Mutations in a nanobody against a DUF2218 domain-containing protein from Actinomycetes

Target sequence: MSDERSSTASVSTTSPERYAKQLAAHLGRRAQVRQIDGDTEITFDEGACLLQPGDNVLHLRASSRDEDGLAIVKDVVGRHLERFGQRHELRVDWHDE

Starting nanobody, numbered sequentially like the target: QVKLEESGGGSVQTGGSLRLTCAASGRTSDIYAMGWFRQAPGKEREFVSGIRWVNGRAGYADSVKGRFTISRDNAKNTVDLQMNSLKPEDTAIYYCAAIDLDNFGVREEDFGYWGQGTQVTVSS

This is the structural model for those sequences.
């Protein structure tokens, strides 16, 4: 059984659904996007990230087979979200599990 | 836009060493990866080495493994290529290149920013 590595972040925002859609639209130009009961899964060659809108929060869960792939998923998703939320000073703080 | 400027090129004898530096300026927060390519007279441009910006993971062409070392300094927005045990076959114009975060890939076609190049000449 392969080890899966994961990391999570909970991003406070009044617009979690909007940011999830924005991430999906932008990253979907090069990654695969799938909708799962109101959640969004973005799949890269290096791993995946699940976007889960909640009450004034967007939950992120990045996963990969190894630490290098996990770092890449966190970097791509996190930097894009911070760029989209720059006006509101959004920060993505990852917590490895 | 990201601008790239190479330095450190020059002439050395076989067995010598050179250190190339590439300085990035402009929207450096957009950098996903940086690397070095080279083009010898009459030949196609070829990949030499690349490095991932987030974690420093490096890759090398087979022809330079063990002799060249790539490194980055995120604070200075620079990438260095330490070239040891140089051979006449290493003679080329060396180009710094970078991949934008939006093109999160590692193929030559994903490099969207290029420097002007610096000449490296290795004599017998």
């Amino acid at each position: 059984m392969s080890d899966e590595r994961s990391s999570t972040a909970s991003v406070s925002t009044t617009s979690p659904e909007r940011y999830a859609k924005q991430l999906a639209a932008h990253l979907g130009r090069r990654a695969q996007v799938r909708q799962i009961d109101g959640d969004t899964e973005i799949t890269f060659d290096e791993g995946a990230c699940l976007l889960q809108p909640g009450d004034n929060v967007l939950h992120l869960r990045a996963s990969s087979r190894d630490e290098d792939g996990l770092a890449i998923v966190k970097d791509v998703v996190g930097r894009h979200l911070e760029r989209f939320g720059q006006r509101h000073e959004l920060r993505v703080d990852w917590h490895d599990e | 836009q990201v601008k790239l400027e190479e330095s450190g090129g020059g002439s050395v004898q076989t067995g010598g060493s050179l250190r190339l530096t590439c300085a990035a300026s402009g929207r450096t927060s957009d950098i996903y990866a940086m690397g070095w390519f080279r083009q010898a007279p009459g030949k196609e441009r070829e990949f030499v080495s690349g490095i991932r910006w987030v974690n420093g993971r490096a890759g090398y062409a087979d022809s330079v493994k063990g002799r060249f070392t790539i490194s980055r300094d995120n604070a200075k927005n620079t990438v260095d290529l330490q070239m040891n045990s140089l051979k006449p076959e290493d003679t080329a114009i060396y180009y710094c290149a970078a991949i934008d975060l939006d093109n999160f890939g590692v193929r030559e076609e994903d490099f969207g920013y290029w420097g002007q190049g610096t000449q490296v000449t290795v004599s017998s």

All structures and binding outcomes below were predicted by computation, and none was measured.

Variant 1. Bearing the p.Phe104Ser substitution, the binder was predicted to bind the target far less strongly. In the parent sequence, Phe104 of CDR3 lay against the target's Leu27, Arg30, Phe44 and Val76, a largely hydrophobic patch spanning helices and a strand. With serine, no reliable binding pose emerged. A small polar side chain probably could not cover this patch, and phenylalanine stayed.

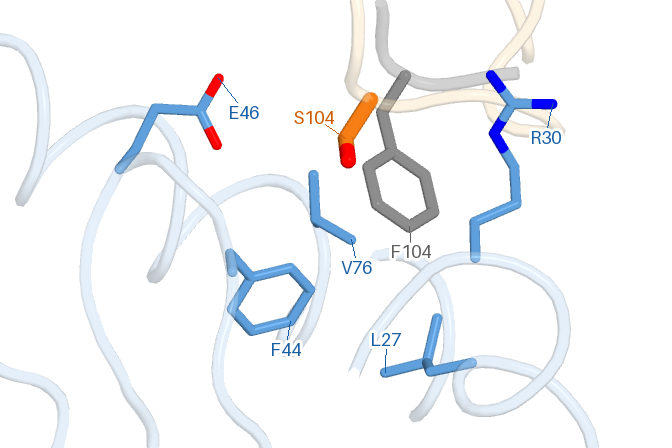
The p.Phe104Ser variant overlaid on the parent's pose near Leu27, Arg30, Phe44 and Val76, with the old side chain gray, the new one orange and target residues blue. In every panel, a dashed line is a polar contact in that particular model; the discussion ignores those that don't recur across predictions.

Variant 2. The mutation was p.Leu101Arg, and the computed verdict was strongly destabilizing for binding. Leu101 of CDR3 had rested against the target's helical residues Val76, Arg79, His80 and Arg83, whereas the variant could not be placed with confidence. Leucine can nestle against the hydrocarbon stems of arginines, while another arginine would presumably be crowded and repelled. Leucine was retained.

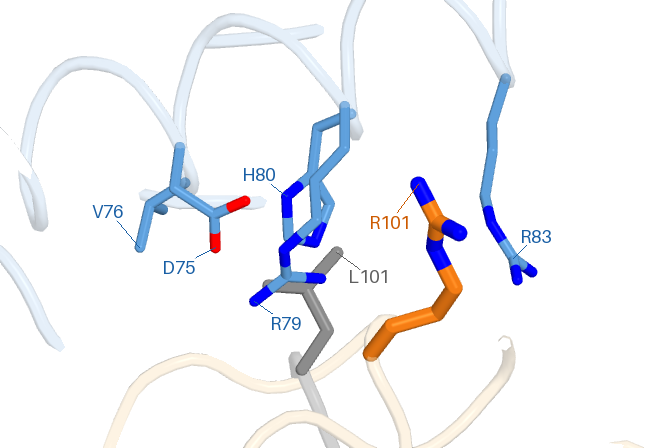
The p.Leu101Arg mutation near the target's Val76, Arg79, His80 and Arg83.

Variant 3. If p.Tyr32Trp was made, the binder was expected to bind worse. Both rings at this CDR1 position touched the target's Ile72 and Val76. Elsewhere, binder Asn103 gained a backbone hydrogen bond to target Arg30, and binder Asn55 lost its hydrogen bond to target Asp68. The larger ring may have shifted the loops without finding new partners, and it was dropped.

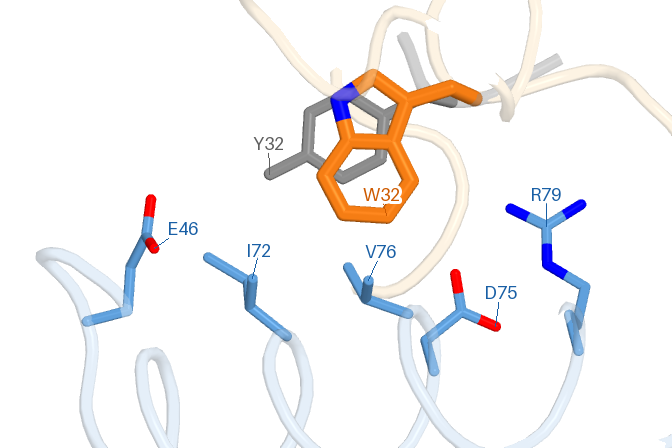
The p.Tyr32Trp mutation near the target's Ile72 and Val76.

Variant 4. The p.Val54Pro variant showed reduced predicted binding. Val54 of CDR2 had leaned on the target's Asp75. Proline kept that contact and added Ile72, but the neighbouring binder Asn55 again lost its bond to target Asp68. Proline restricts the backbone and may have bent the loop unfavorably, so the parent sequence stood.

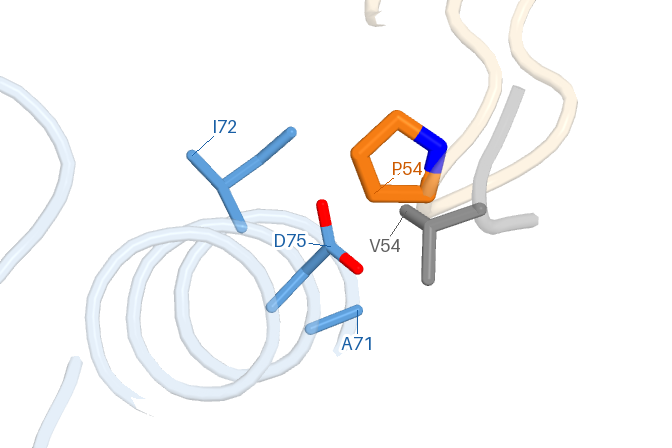
The p.Val54Pro mutation near the target's Ala71, Ile72 and Asp75.

Variant 5. The pair p.Arg52Tyr and p.Phe104Trp was worth a look, because it improved predicted binding. Tyr52 in CDR2 met the target's Ile72 as arginine had, offering an uncharged ring to a hydrophobic partner. Trp104 kept phenylalanine's contacts, reached target His80 and made a backbone hydrogen bond to target Arg30. Fuller coverage of that patch plausibly helped, but neither mutation was tested alone. Both entered the parent sequence.

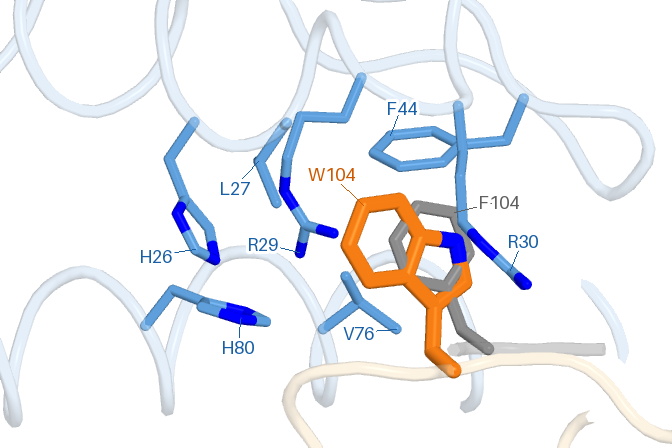
The p.Phe104Trp mutation among the target's Leu27, Arg30, Phe44, Val76 and His80.

Variant 6. With p.Asn55Val, the binder was predicted to hold the target more strongly. Asn55 in CDR2 had hydrogen-bonded to the target's Asp68 and touched Ala71. Valine gave up the bond and sat against both Ala71 and Ile72. Nonpolar contact apparently suited this stretch of helix better, which also cautioned against blaming variants 3 and 4 on that bond alone. Val55 was carried forward.

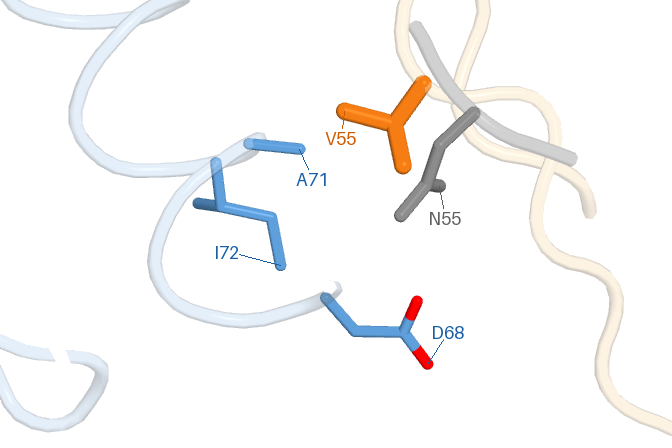
The p.Asn55Val mutation near the target's Asp68, Ala71 and Ile72.

Variant 7. The mutations were p.Asp102Tyr and p.Asp110Leu, both in CDR3, and the computed verdict was destabilizing. Asp102 had formed a hydrogen bond to the target's His26, a backbone hydrogen bond to Arg29 and a salt bridge with Arg83. Tyrosine kept only His26, through side-chain contact and a backbone hydrogen bond. Asp110 had paired with target Arg30, which leucine merely grazed. Removing acids from an arginine-rich surface probably outweighed new contacts in CDR2, although the separate costs were unknown. Neither mutation was kept.

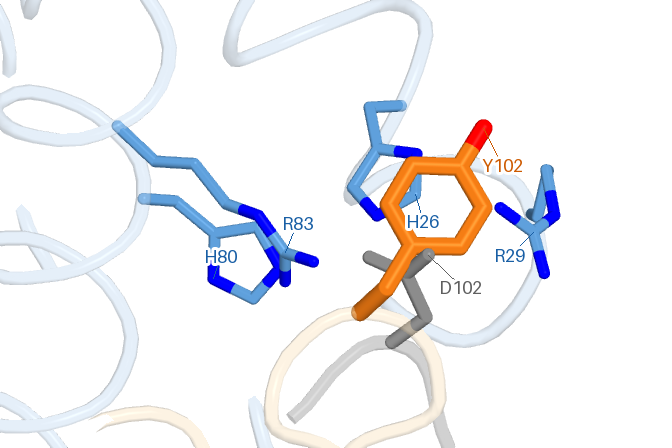
The p.Asp102Tyr mutation near the target's His26, Arg29, His80 and Arg83.

Variant 8. When p.Ile31Trp and p.Gly105Tyr were made, the binder was expected to bind about equally well. Position 31 in CDR1 bonded to the target's Arg79 through the backbone, and tryptophan preserved that link. In CDR3, Tyr105 lay against target Arg30, which glycine had only brushed. The added bulk brought no evident net benefit, and the parent sequence was unchanged.

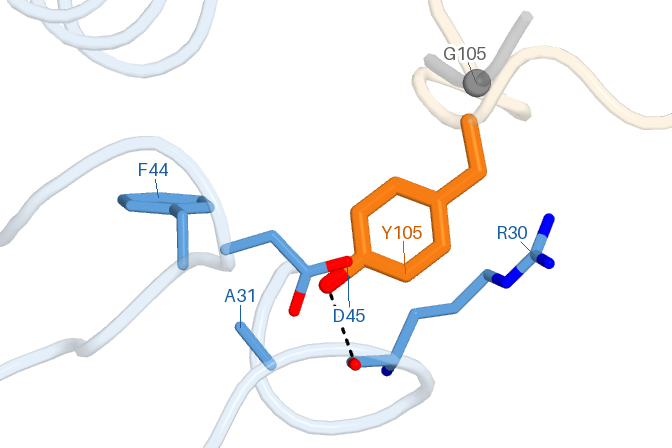
The p.Gly105Tyr mutation near the target's Arg30, Ala31 and Phe44.

Variant 9. The variant combining p.Asp102Tyr and p.Asn103Asp showed greatly reduced predicted binding. Tyr102 made a backbone hydrogen bond to the target's His26 and touched His80 and Arg83, but the Arg83 salt bridge and the Arg29 bond were gone. Asp103 lost asparagine's backbone bond to target Arg30 and found no lasting partner, while binder Leu101 slipped off Arg83. Moving the negative charge along by one residue apparently could not replace Asp102, though either mutation may have contributed. Both were discarded.

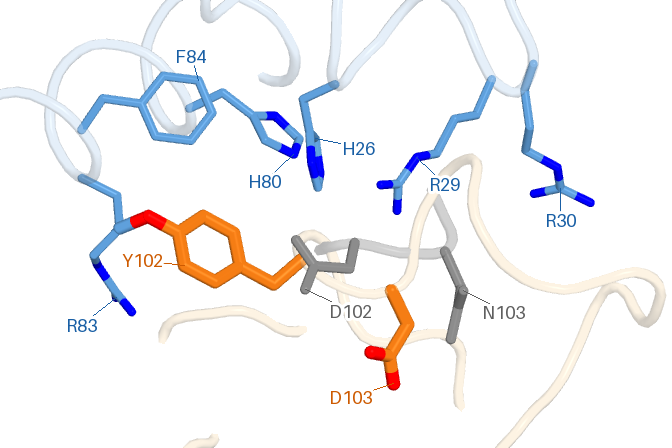
The p.Asp102Tyr and p.Asn103Asp mutations near the target's His26, Arg29, Arg30, His80 and Arg83.

Variant 10. The p.Leu101Tyr mutation merited attention because it severely impaired predicted binding. Tyrosine kept leucine's contacts with the target's Arg79, His80 and Arg83 and added a hydrogen bond to Arg83. In CDR2, binder Tyr52 gained a hydrogen bond to target Glu46, and binder Arg57 gained a salt bridge with target Asp66 while easing away from Asp68. These contacts did not explain so large a loss, though the bulkier ring may have displaced the binder. Leucine stayed.

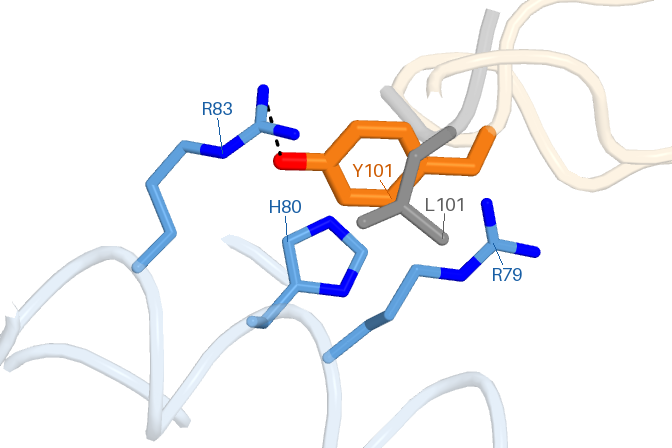
The p.Leu101Tyr mutation near the target's Arg79, His80 and Arg83.

Variant 11. Bearing p.Arg57Lys, the binder was predicted to bind more strongly. Arg57 in CDR2 had both touched the target's Asp68 and formed a salt bridge with it. Lysine kept the positive charge and the contact, but not the bridge. The contacts thus offered no clear reason for the gain. Lys57 joined the parent sequence.

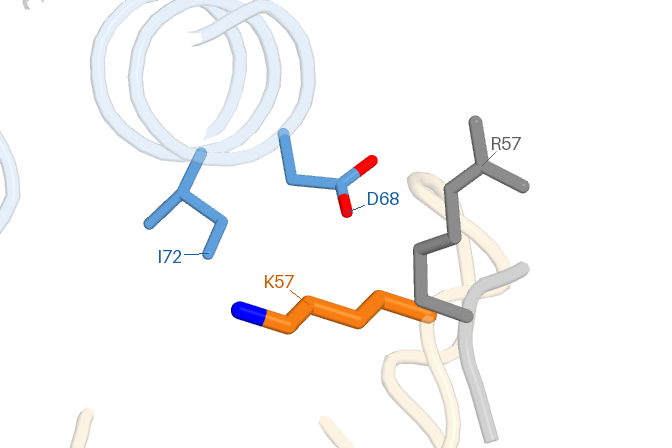
The p.Arg57Lys mutation near the target's Asp68 and Ile72.

Variant 12. The change was p.Leu101Asp, and the computed verdict was strongly destabilizing. Aspartate formed salt bridges with the target's Arg79 and Arg83 and a backbone hydrogen bond to His80, but of leucine's close packing it kept only Arg79. Binder Asp102 also lost its bond to target His26, and binder Trp104 lost target His80. Complementary charge seemingly could not substitute for leucine's nonpolar fit, and the mutation was rejected.

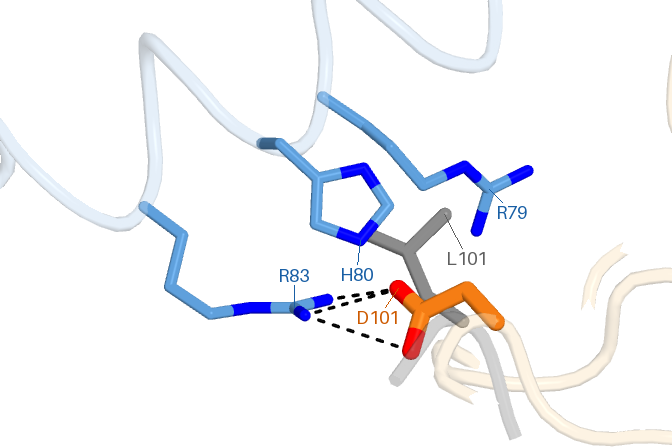
The p.Leu101Asp mutation near the target's Arg79, His80 and Arg83.

Variant 13. If p.Ala33Tyr and p.Gly56Ser were made together, the binder was expected to bind about as well as before. Neither position 33 in CDR1 nor position 56 in CDR2 touched the target consistently, with the old residues or the new. The pair was not adopted.

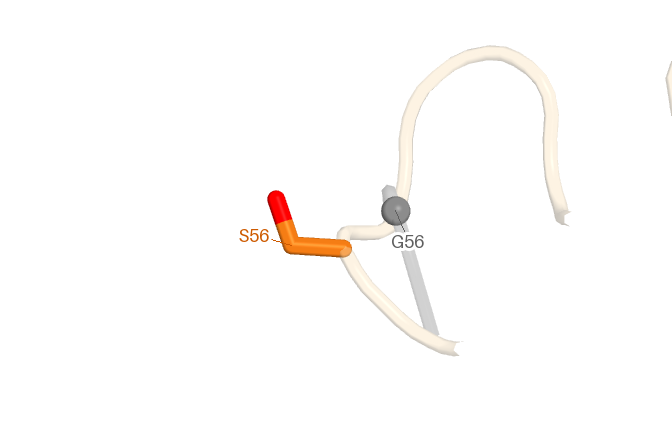
The p.Gly56Ser mutation, with no target residue close enough to be drawn.

Variant 14. The variant with p.Gly56Ser alone showed reduced predicted binding. Serine again made no lasting target contact, but binder Val55 moved from target Ala71 toward Asp68, and binder Lys57 lost Asp68. Glycine's flexibility may have helped to seat both neighbours. Tyr33 might have offset this cost in variant 13, although the contacts did not show how. Glycine remained.

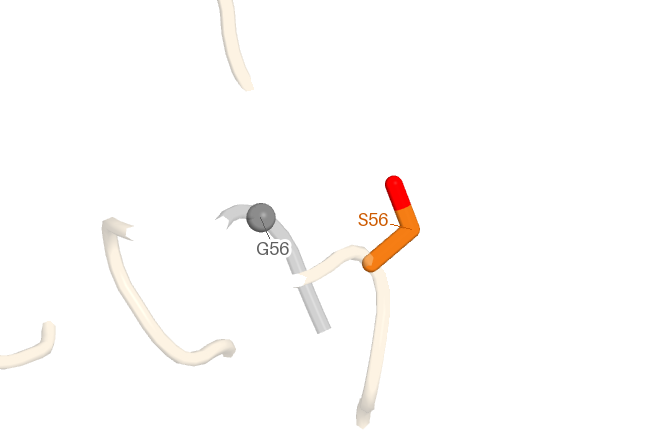
The p.Gly56Ser mutation on its own, with no target residue within drawing range.

Variant 15. The p.Leu101Pro mutation deserved a look because it sharply weakened predicted binding. Leucine had fitted against the target's Arg79, His80 and Arg83, but the proline variant yielded no trustworthy pose. Proline is nonpolar yet short and rigid, so the site probably required leucine's shape and backbone as well as its hydrophobicity. Leucine was again retained.

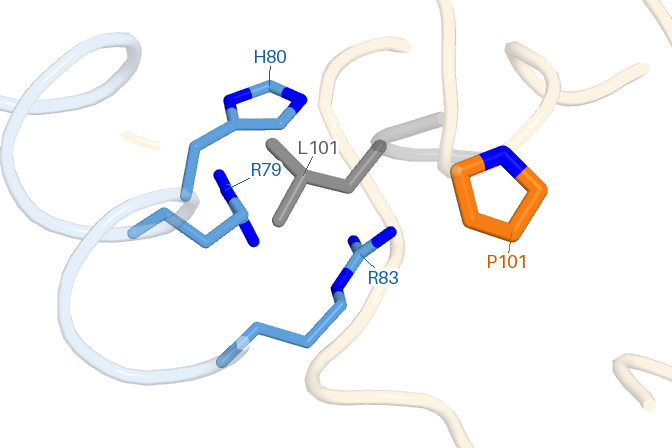
The p.Leu101Pro mutation near the target's Arg79, His80 and Arg83.

Variant 16. Carrying p.Arg107Tyr, the binder was predicted to bind with roughly unchanged strength. Arg107 in CDR3 had placed a positive charge near the target's Arg30. Tyrosine removed that charge but made no persistent contact. The repulsion therefore seemed to cost little, and the parent sequence kept arginine.

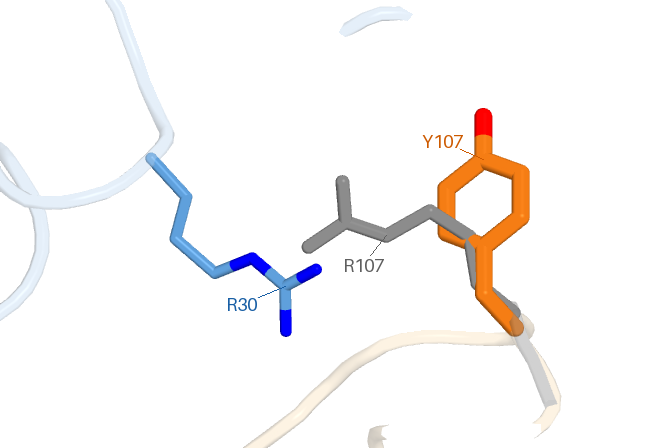
The p.Arg107Tyr mutation near the target's Arg30.

Variant 17. The mutations were p.Trp104His and p.Arg107Thr, and the computed verdict was destabilizing. His104 still met the target's Leu27, Arg30, Phe44 and Val76, but lost His80 and the backbone bond to Arg30. Thr107, like tyrosine before it, made no steady contact. The smaller, more polar ring at 104 was the likelier cause, although the mutations were not separated. Neither was kept.

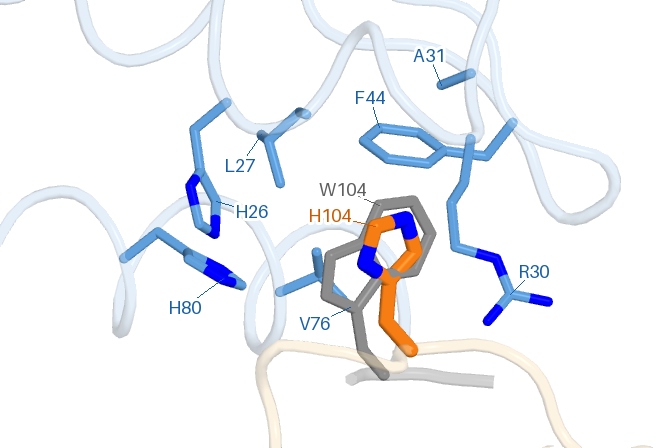
The p.Trp104His mutation among the target's Leu27, Arg30, Phe44, Val76 and His80.

The best design overall was variant 11, which carried p.Arg52Tyr, p.Asn55Val, p.Arg57Lys and p.Phe104Trp. It was predicted to bind far better than the starting nanobody, with a confidently modelled interface.

Final sequence: QVKLEESGGGSVQTGGSLRLTCAASGRTSDIYAMGWFRQAPGKEREFVSGIYWVVGKAGYADSVKGRFTISRDNAKNTVDLQMNSLKPEDTAIYYCAAIDLDNWGVREEDFGYWGQGTQVTVSS

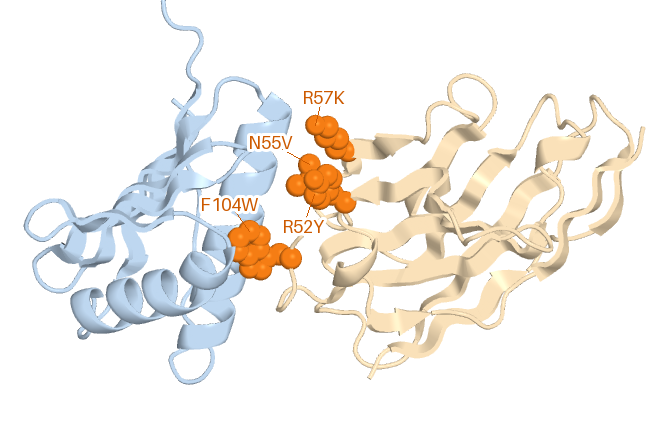
The final complex, with the target pale blue, the binder pale orange and the side chains that differ from the start shown as orange spheres.

For this target, the predictions favored an interface built around CDR3. Binder position 104 called for a large aromatic residue, tryptophan in the best design, over the target's Leu27, Arg30, Phe44, Val76 and His80. Position 101 called for leucine against the target's Arg79, His80 and Arg83, where arginine, tyrosine, aspartate and proline all fared far worse. Around these residues, the best design paired binder Asp30, Asp100 and Asp102 with target Arg83, and binder Asp110 with target Arg30. Its CDR1 backbone at Ser29 and Ile31 bonded to target Arg79.

Along the target's Ala71, Ile72, Asp75 and Val76, the predictions favored uncharged side chains, namely binder Tyr32, Tyr52, Val54 and Val55, followed by a flexible Gly56 and by Lys57 beside target Asp68. They disfavored small or polar residues at 104, tryptophan at 32, proline at 54, and combinations that removed Asp102. Added aromatic residues at 31, 105 and 107 brought no net gain, and new hydrogen bonds or salt bridges did not make up for replacing Leu101.